# Fitting a nanobody to a DUF222 domain-containing protein

How does a binder cover oily side chains, acidic ones and exposed backbone all at once? That is the problem posed by this site on the DUF222 domain-containing protein of Actinopolymorpha alba, where helices bearing leucines, valines and glutamates adjoin a loop at the chain's end. Every structure and binding outcome here is a computer prediction, with nothing measured.

Our target: MDPTSTDTGRHGFSVLVERIRARLAEESGALLWSTPHEELTDLLLSLEALSAQLEAVKLQVIREADRQDLGRTAGATCTAALLSSLLRMRPEHARAAVRLANDLDTALPLVQLALNAGEISADHARVIAKAIRDLPKEAGQETRAEAEQVLVEHARVFDPKDLAGLGKPS

Our starting nanobody: QVQLVESGGGLVRPGGSLRLSCAASGSISGIFRMGWYRQAPGKQRELVARINPLGRTKYADSVKGRFTISRDNAKNAVYLQMNSLKPEDTAVYYCNAENLFGGLLQYWGQGTQVTVSS

Numbering runs sequentially along each chain, without an antibody scheme. We compare each candidate with the reference, the best design so far, beginning with this nanobody.

Candidate 1. Set against the reference, L104Q is predicted to bind far worse. In the binder's CDR3 loop, L104 rests against target L135 and P136, whereas glutamine finds no lasting partner. A polar amide probably makes a poor cover for this nonpolar patch.

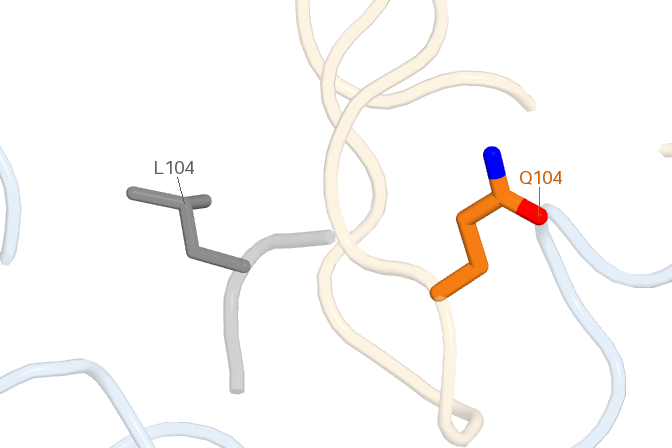
L104Q, old binder overlaid on the new pose, with the old side chain gray, the new one orange and no target residue (blue elsewhere) near enough to draw. In every panel, a dashed line is a polar contact in that particular model; the text follows the consensus of the predictions, so the two can differ.

Candidate 2. Under R33M, interaction with the target is expected to be strongly disfavoured. R33, in CDR1, hydrogen-bonds to target T143 and forms a salt bridge with E146. Methionine is long but uncharged, and the binder can no longer be placed reliably, suggesting that these polar links anchor it.

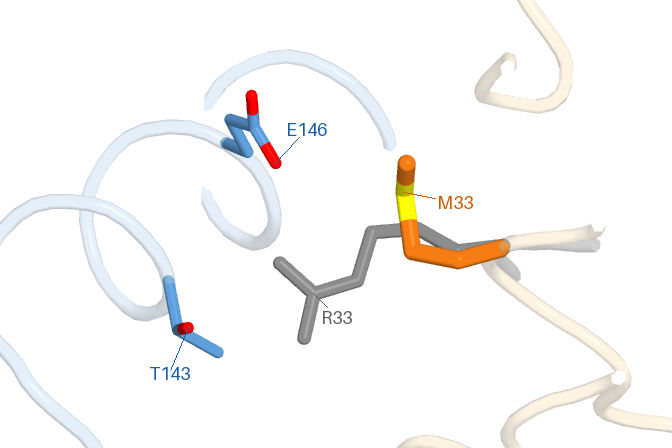
R33M with target T143 and E146.

Candidate 3. With S29I, predicted binding weakens. This CDR1 serine only grazes target L166 and G167, and isoleucine makes no consistent contact. Binder R50 gains a salt bridge to target E142, but binder S27 loses target S170 and binder F32 loses E146. The extra bulk may disturb the loop.

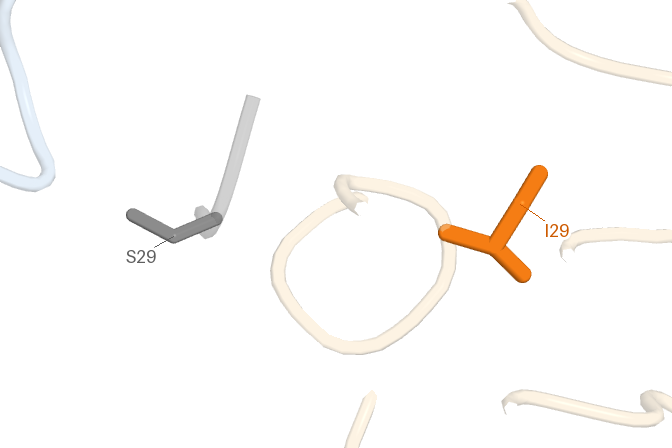
S29I, old binder overlaid on the new pose, with no target residue in range.

Candidate 4. For I28Y/N52Y, the predicted direction of binding is sharply downward. In the reference, CDR1's I28 touches target G167, while CDR2's N52 hydrogen-bonds to target E146. With two tyrosines, no dependable arrangement emerges. Crowding is plausible, but we cannot say which ring is responsible.

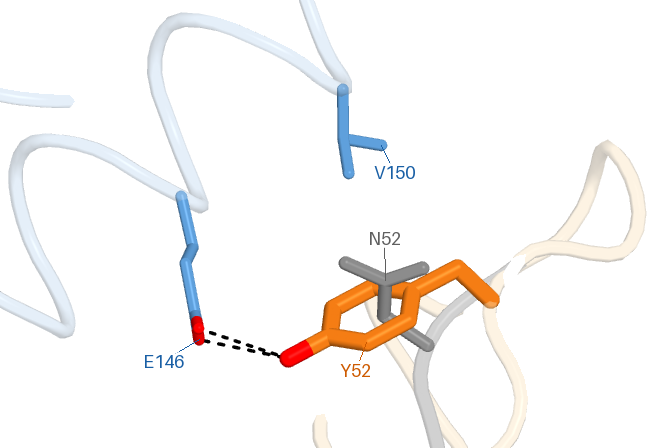
N52Y with target E146 and V150.

Candidate 5. Provided R50G is present, the binder's hold is expected to loosen greatly. Neither residue at this CDR2 position keeps contact with the target, yet binder N99 loses its hydrogen bond and packing with target G167. The effect looks indirect: perhaps arginine supports the neighbouring loops.

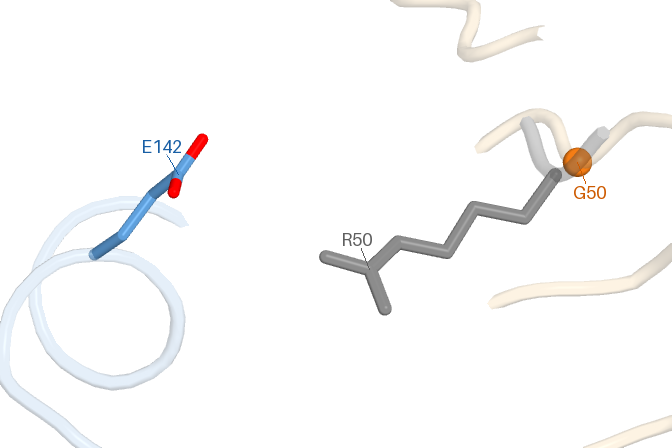
R50G with target E142.

Candidate 6. We try S29W, and modelled binding drops. Tryptophan replaces serine's glancing contact with nothing stable. The binder shifts, its G30 backbone bonding to target H154 while its F32 leaves target E146 and A147. As with isoleucine, a larger, oilier residue here seems to unsettle CDR1.

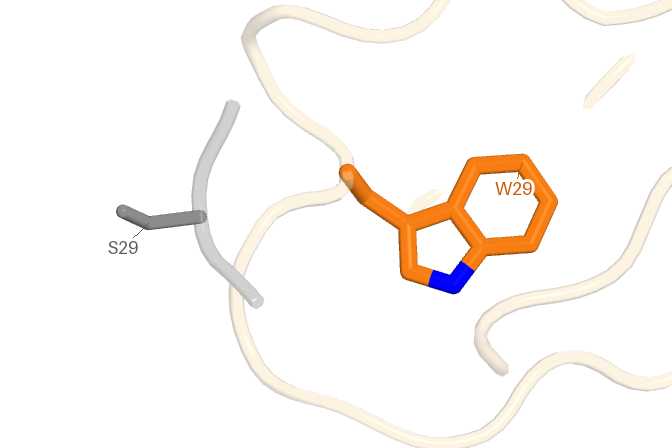
S29W, old binder overlaid on the new pose, with no target residue in range.

Candidate 7. Compared with the reference, F32I/R33N is predicted to bind far worse. In CDR1, F32 lies across target E146, A147 and V150, beside R33's salt bridge. With ring and charge removed together, the binder's placement becomes uncertain, and we cannot separate the two losses.

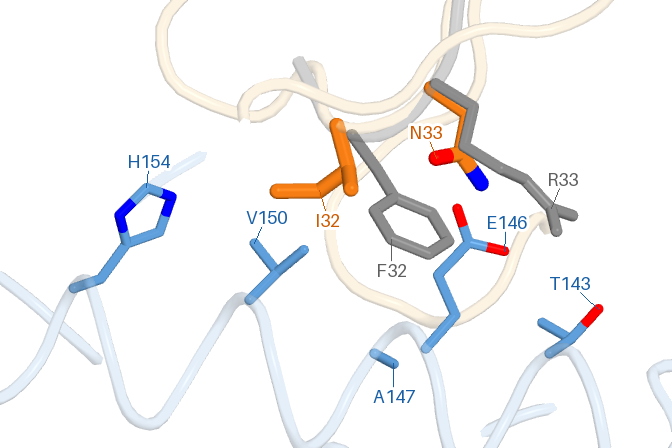
F32I/R33N overlaid on the earlier pose, with target T143, E146, A147, V150 and H154.

Candidate 8. Under F32Y, the computed interaction is strongly disfavoured. Tyrosine touches target T143 and hydrogen-bonds to E146, but gives up A147 and V150. The binder moves, losing its R33 salt bridge and S27 contacts. One added hydroxyl apparently draws the ring off its nonpolar seat, so a new hydrogen bond need not be a gain.

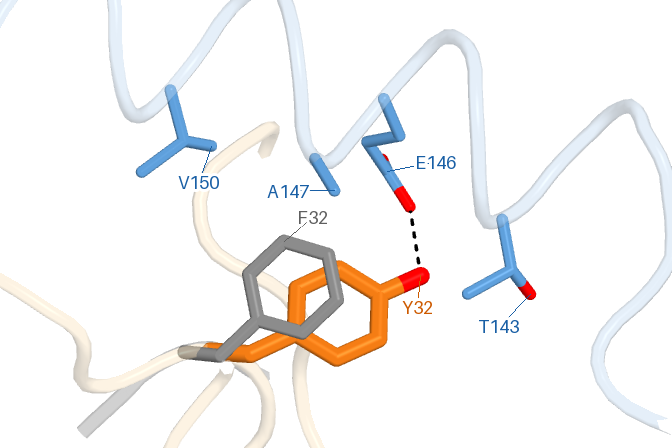
F32Y with target T143, E146, A147 and V150.

Candidate 9. With G30Q/L100E, predicted binding weakens greatly. CDR1's G30 skims target L166 and G167, and CDR3's L100 sits against target A147 and L151. The mutant has no trustworthy bound structure. A charge on that oily surface is probably costly, though losing glycine's flexibility could also matter.

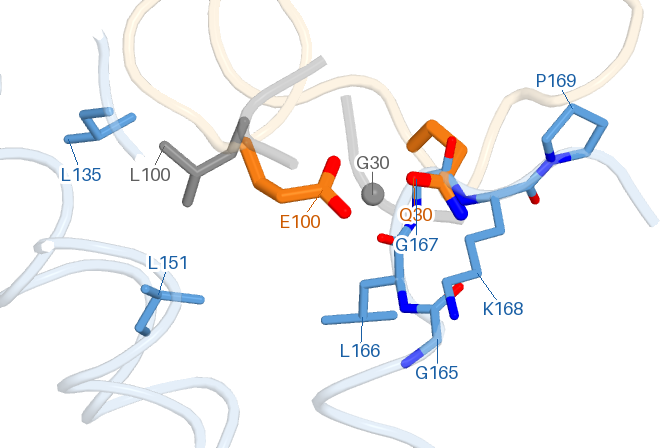
G30Q/L100E overlaid on the earlier pose, with target L135, L151 and G165 through P169.

Candidate 10. For N99V, the predicted direction of binding is upward. This CDR3 asparagine hydrogen-bonds to the backbone of target G167. Valine gives up the bond but keeps the packing, and binder S27 stops packing against target S170. The contacts don't explain the gain, though valine may be easier to bury. N99V joins the reference.

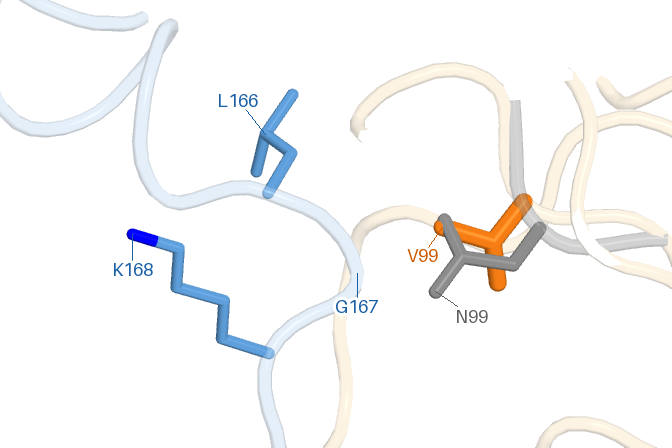
N99V with target L166, G167 and K168.

Candidate 11. Provided I28K is added, the binder's hold is expected to tighten. In CDR1, isoleucine's packing against target G167 and K168 gives way to a backbone-to-backbone hydrogen bond with K168. Binder G26 pairs likewise with target S170, and framework V2 meets target P169, although binder S27 loses a hydrogen bond. The benefit may lie in backbone alignment more than charge. The reference becomes I28K/N99V.

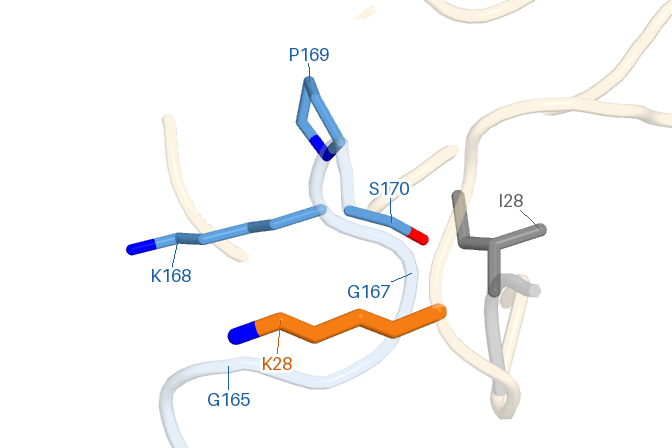
I28K with target G165 and G167 through S170.

Candidate 12. We try G26Y/F101V, and modelled binding falls. CDR3's F101 nestles among target V127, A131, L151, L163 and A164, while valine instead meets L166 through K168. CDR1's new tyrosine reaches target P169 and S170, but binder K28 loses its backbone bond. Vacating the hydrophobic cluster is a likely cost, though neither mutation is tested alone.

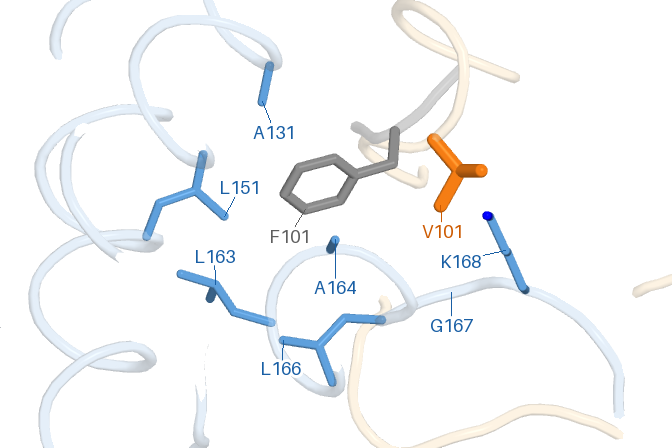
F101V with target A131, L151, L163, A164 and L166 through K168.

Candidate 13. Against the reference, K28V is predicted to bind worse. Valine keeps no persistent contact, and CDR1's backbone bonds to target K168 and S170 disappear. Valine and isoleucine both branch next to the backbone, which may hinder the pairing that lysine allows.

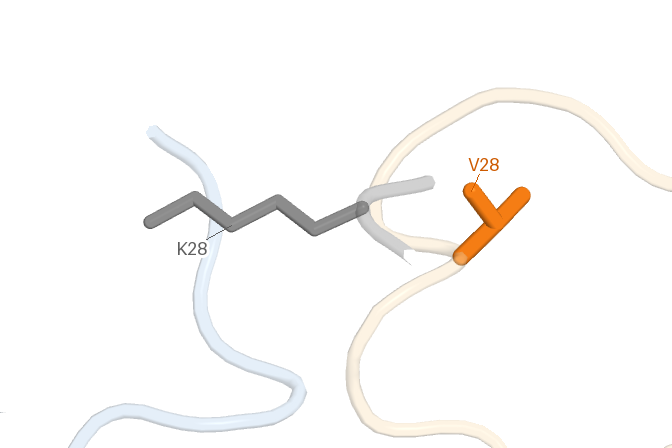
K28V, old binder overlaid on the new pose, with no target residue in range.

Candidate 14. Under L104Q/Y107L, interaction is expected to be strongly disfavoured. In CDR3, glutamine keeps target P136 but loses L135, and leucine drops tyrosine's faint contact with target P169. CDR1 also loses backbone bonds. Candidate 1 suggests L104Q could account for much of this, leaving Y107L's share unknown.

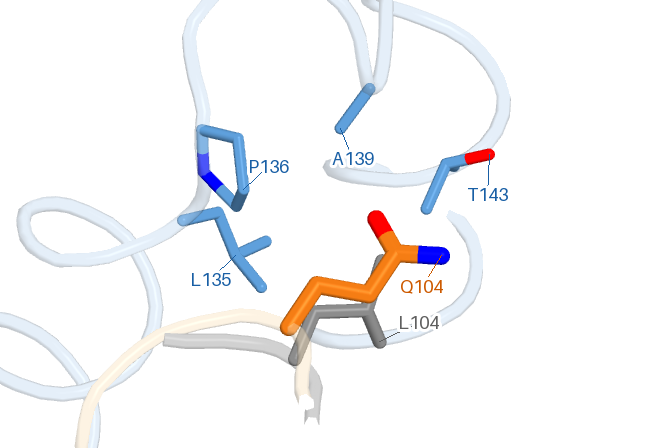
L104Q with target L135, P136, A139 and T143.

Candidate 15. With P53S/L105S, predicted binding improves. In CDR2, proline's packing against target V150 and H154 becomes a serine hydrogen bond to H154. Neither residue at CDR3 position 105 holds the target, and binder K58 replaces R56 in bridging to target E142. The new hydrogen bond may help, but credit belongs to the pair, and both join the reference.

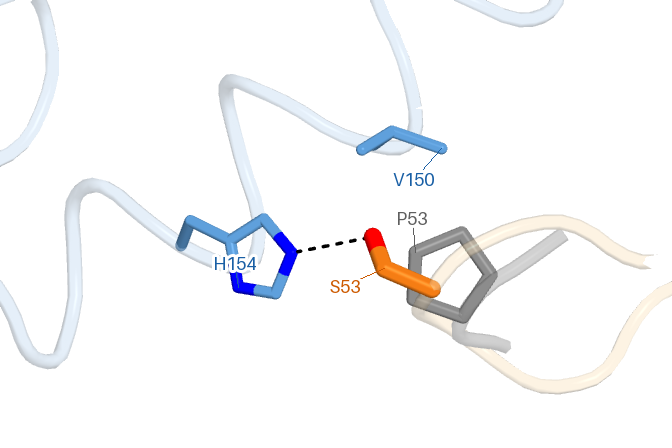
P53S with target V150 and H154.

Candidate 16. For G102N, predicted binding shows no clear direction. This CDR3 glycine brushes target D134, and asparagine only brushes D134 and K168. There seems to be room for a side chain but little for it to grip. The reference keeps glycine.

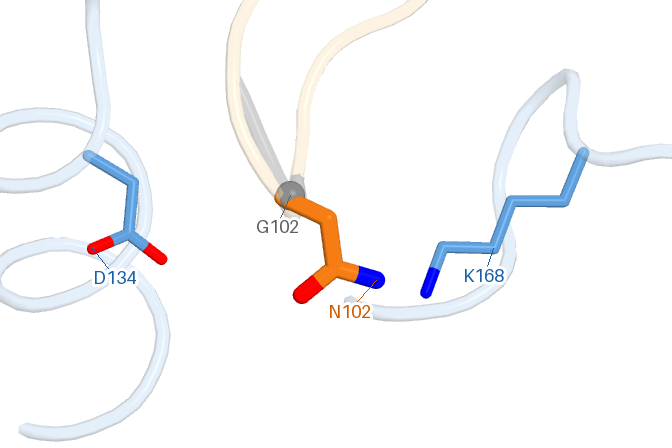
G102N with target D134 and K168.

Candidate 17. Provided S53K is present, the hold is expected to loosen. Lysine retains this CDR2 position's hydrogen bond to target H154 and adds packing. Despite new contacts elsewhere, binder K28 and S29 lose their backbone bonds to target K168 and G167. The longer side chain may nudge CDR1 out of register.

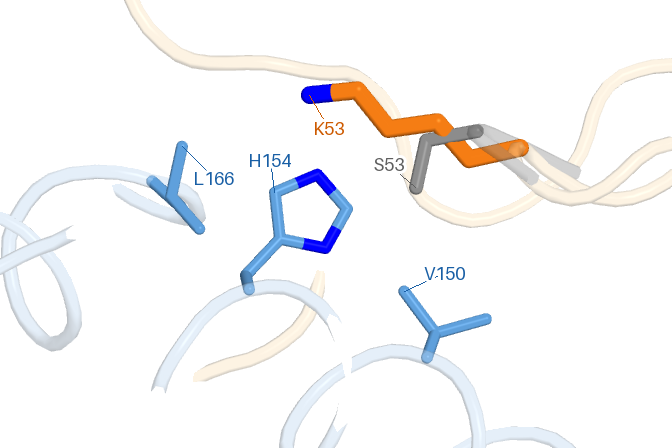
S53K with target V150, H154 and L166.

The best design overall is candidate 15, carrying I28K/P53S/N99V/L105S. It is predicted to bind far better than the start, with a confidently modelled interface.

Its sequence: QVQLVESGGGLVRPGGSLRLSCAASGSKSGIFRMGWYRQAPGKQRELVARINSLGRTKYADSVKGRFTISRDNAKNAVYLQMNSLKPEDTAVYYCNAEVLFGGLSQYWGQGTQVTVSS

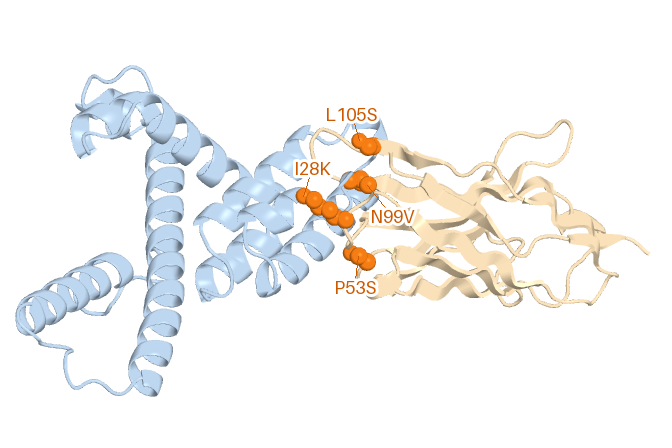
The final complex, target pale blue and binder pale orange, with side chains changed from the start as orange spheres.

So what does this target want? On its nonpolar surfaces, the predictions favour hydrophobic binder residues: F101 in the cluster around target L151, L100 alongside, L104 over target L135 and P136, and F32 over target A147 and V150. On its polar helical face, they favour binder R33 and N52 at target E146, binder K58 near target E142, and a small hydrogen-bonding residue, S53, at target H154, though that serine arrives only together with L105S.

Along the target's terminal loop, they favour a compact nonpolar binder V99 and backbone pairing through binder G26, K28 and S29. Within the binder, they argue against bulk at 29, branching next to the backbone at 28, a ring hydroxyl at 32, lysine at 53, and polar replacements at 104 and probably 100. They also favour keeping both arginines: R33, which meets the target directly, and R50, which seems to matter without a lasting contact of its own.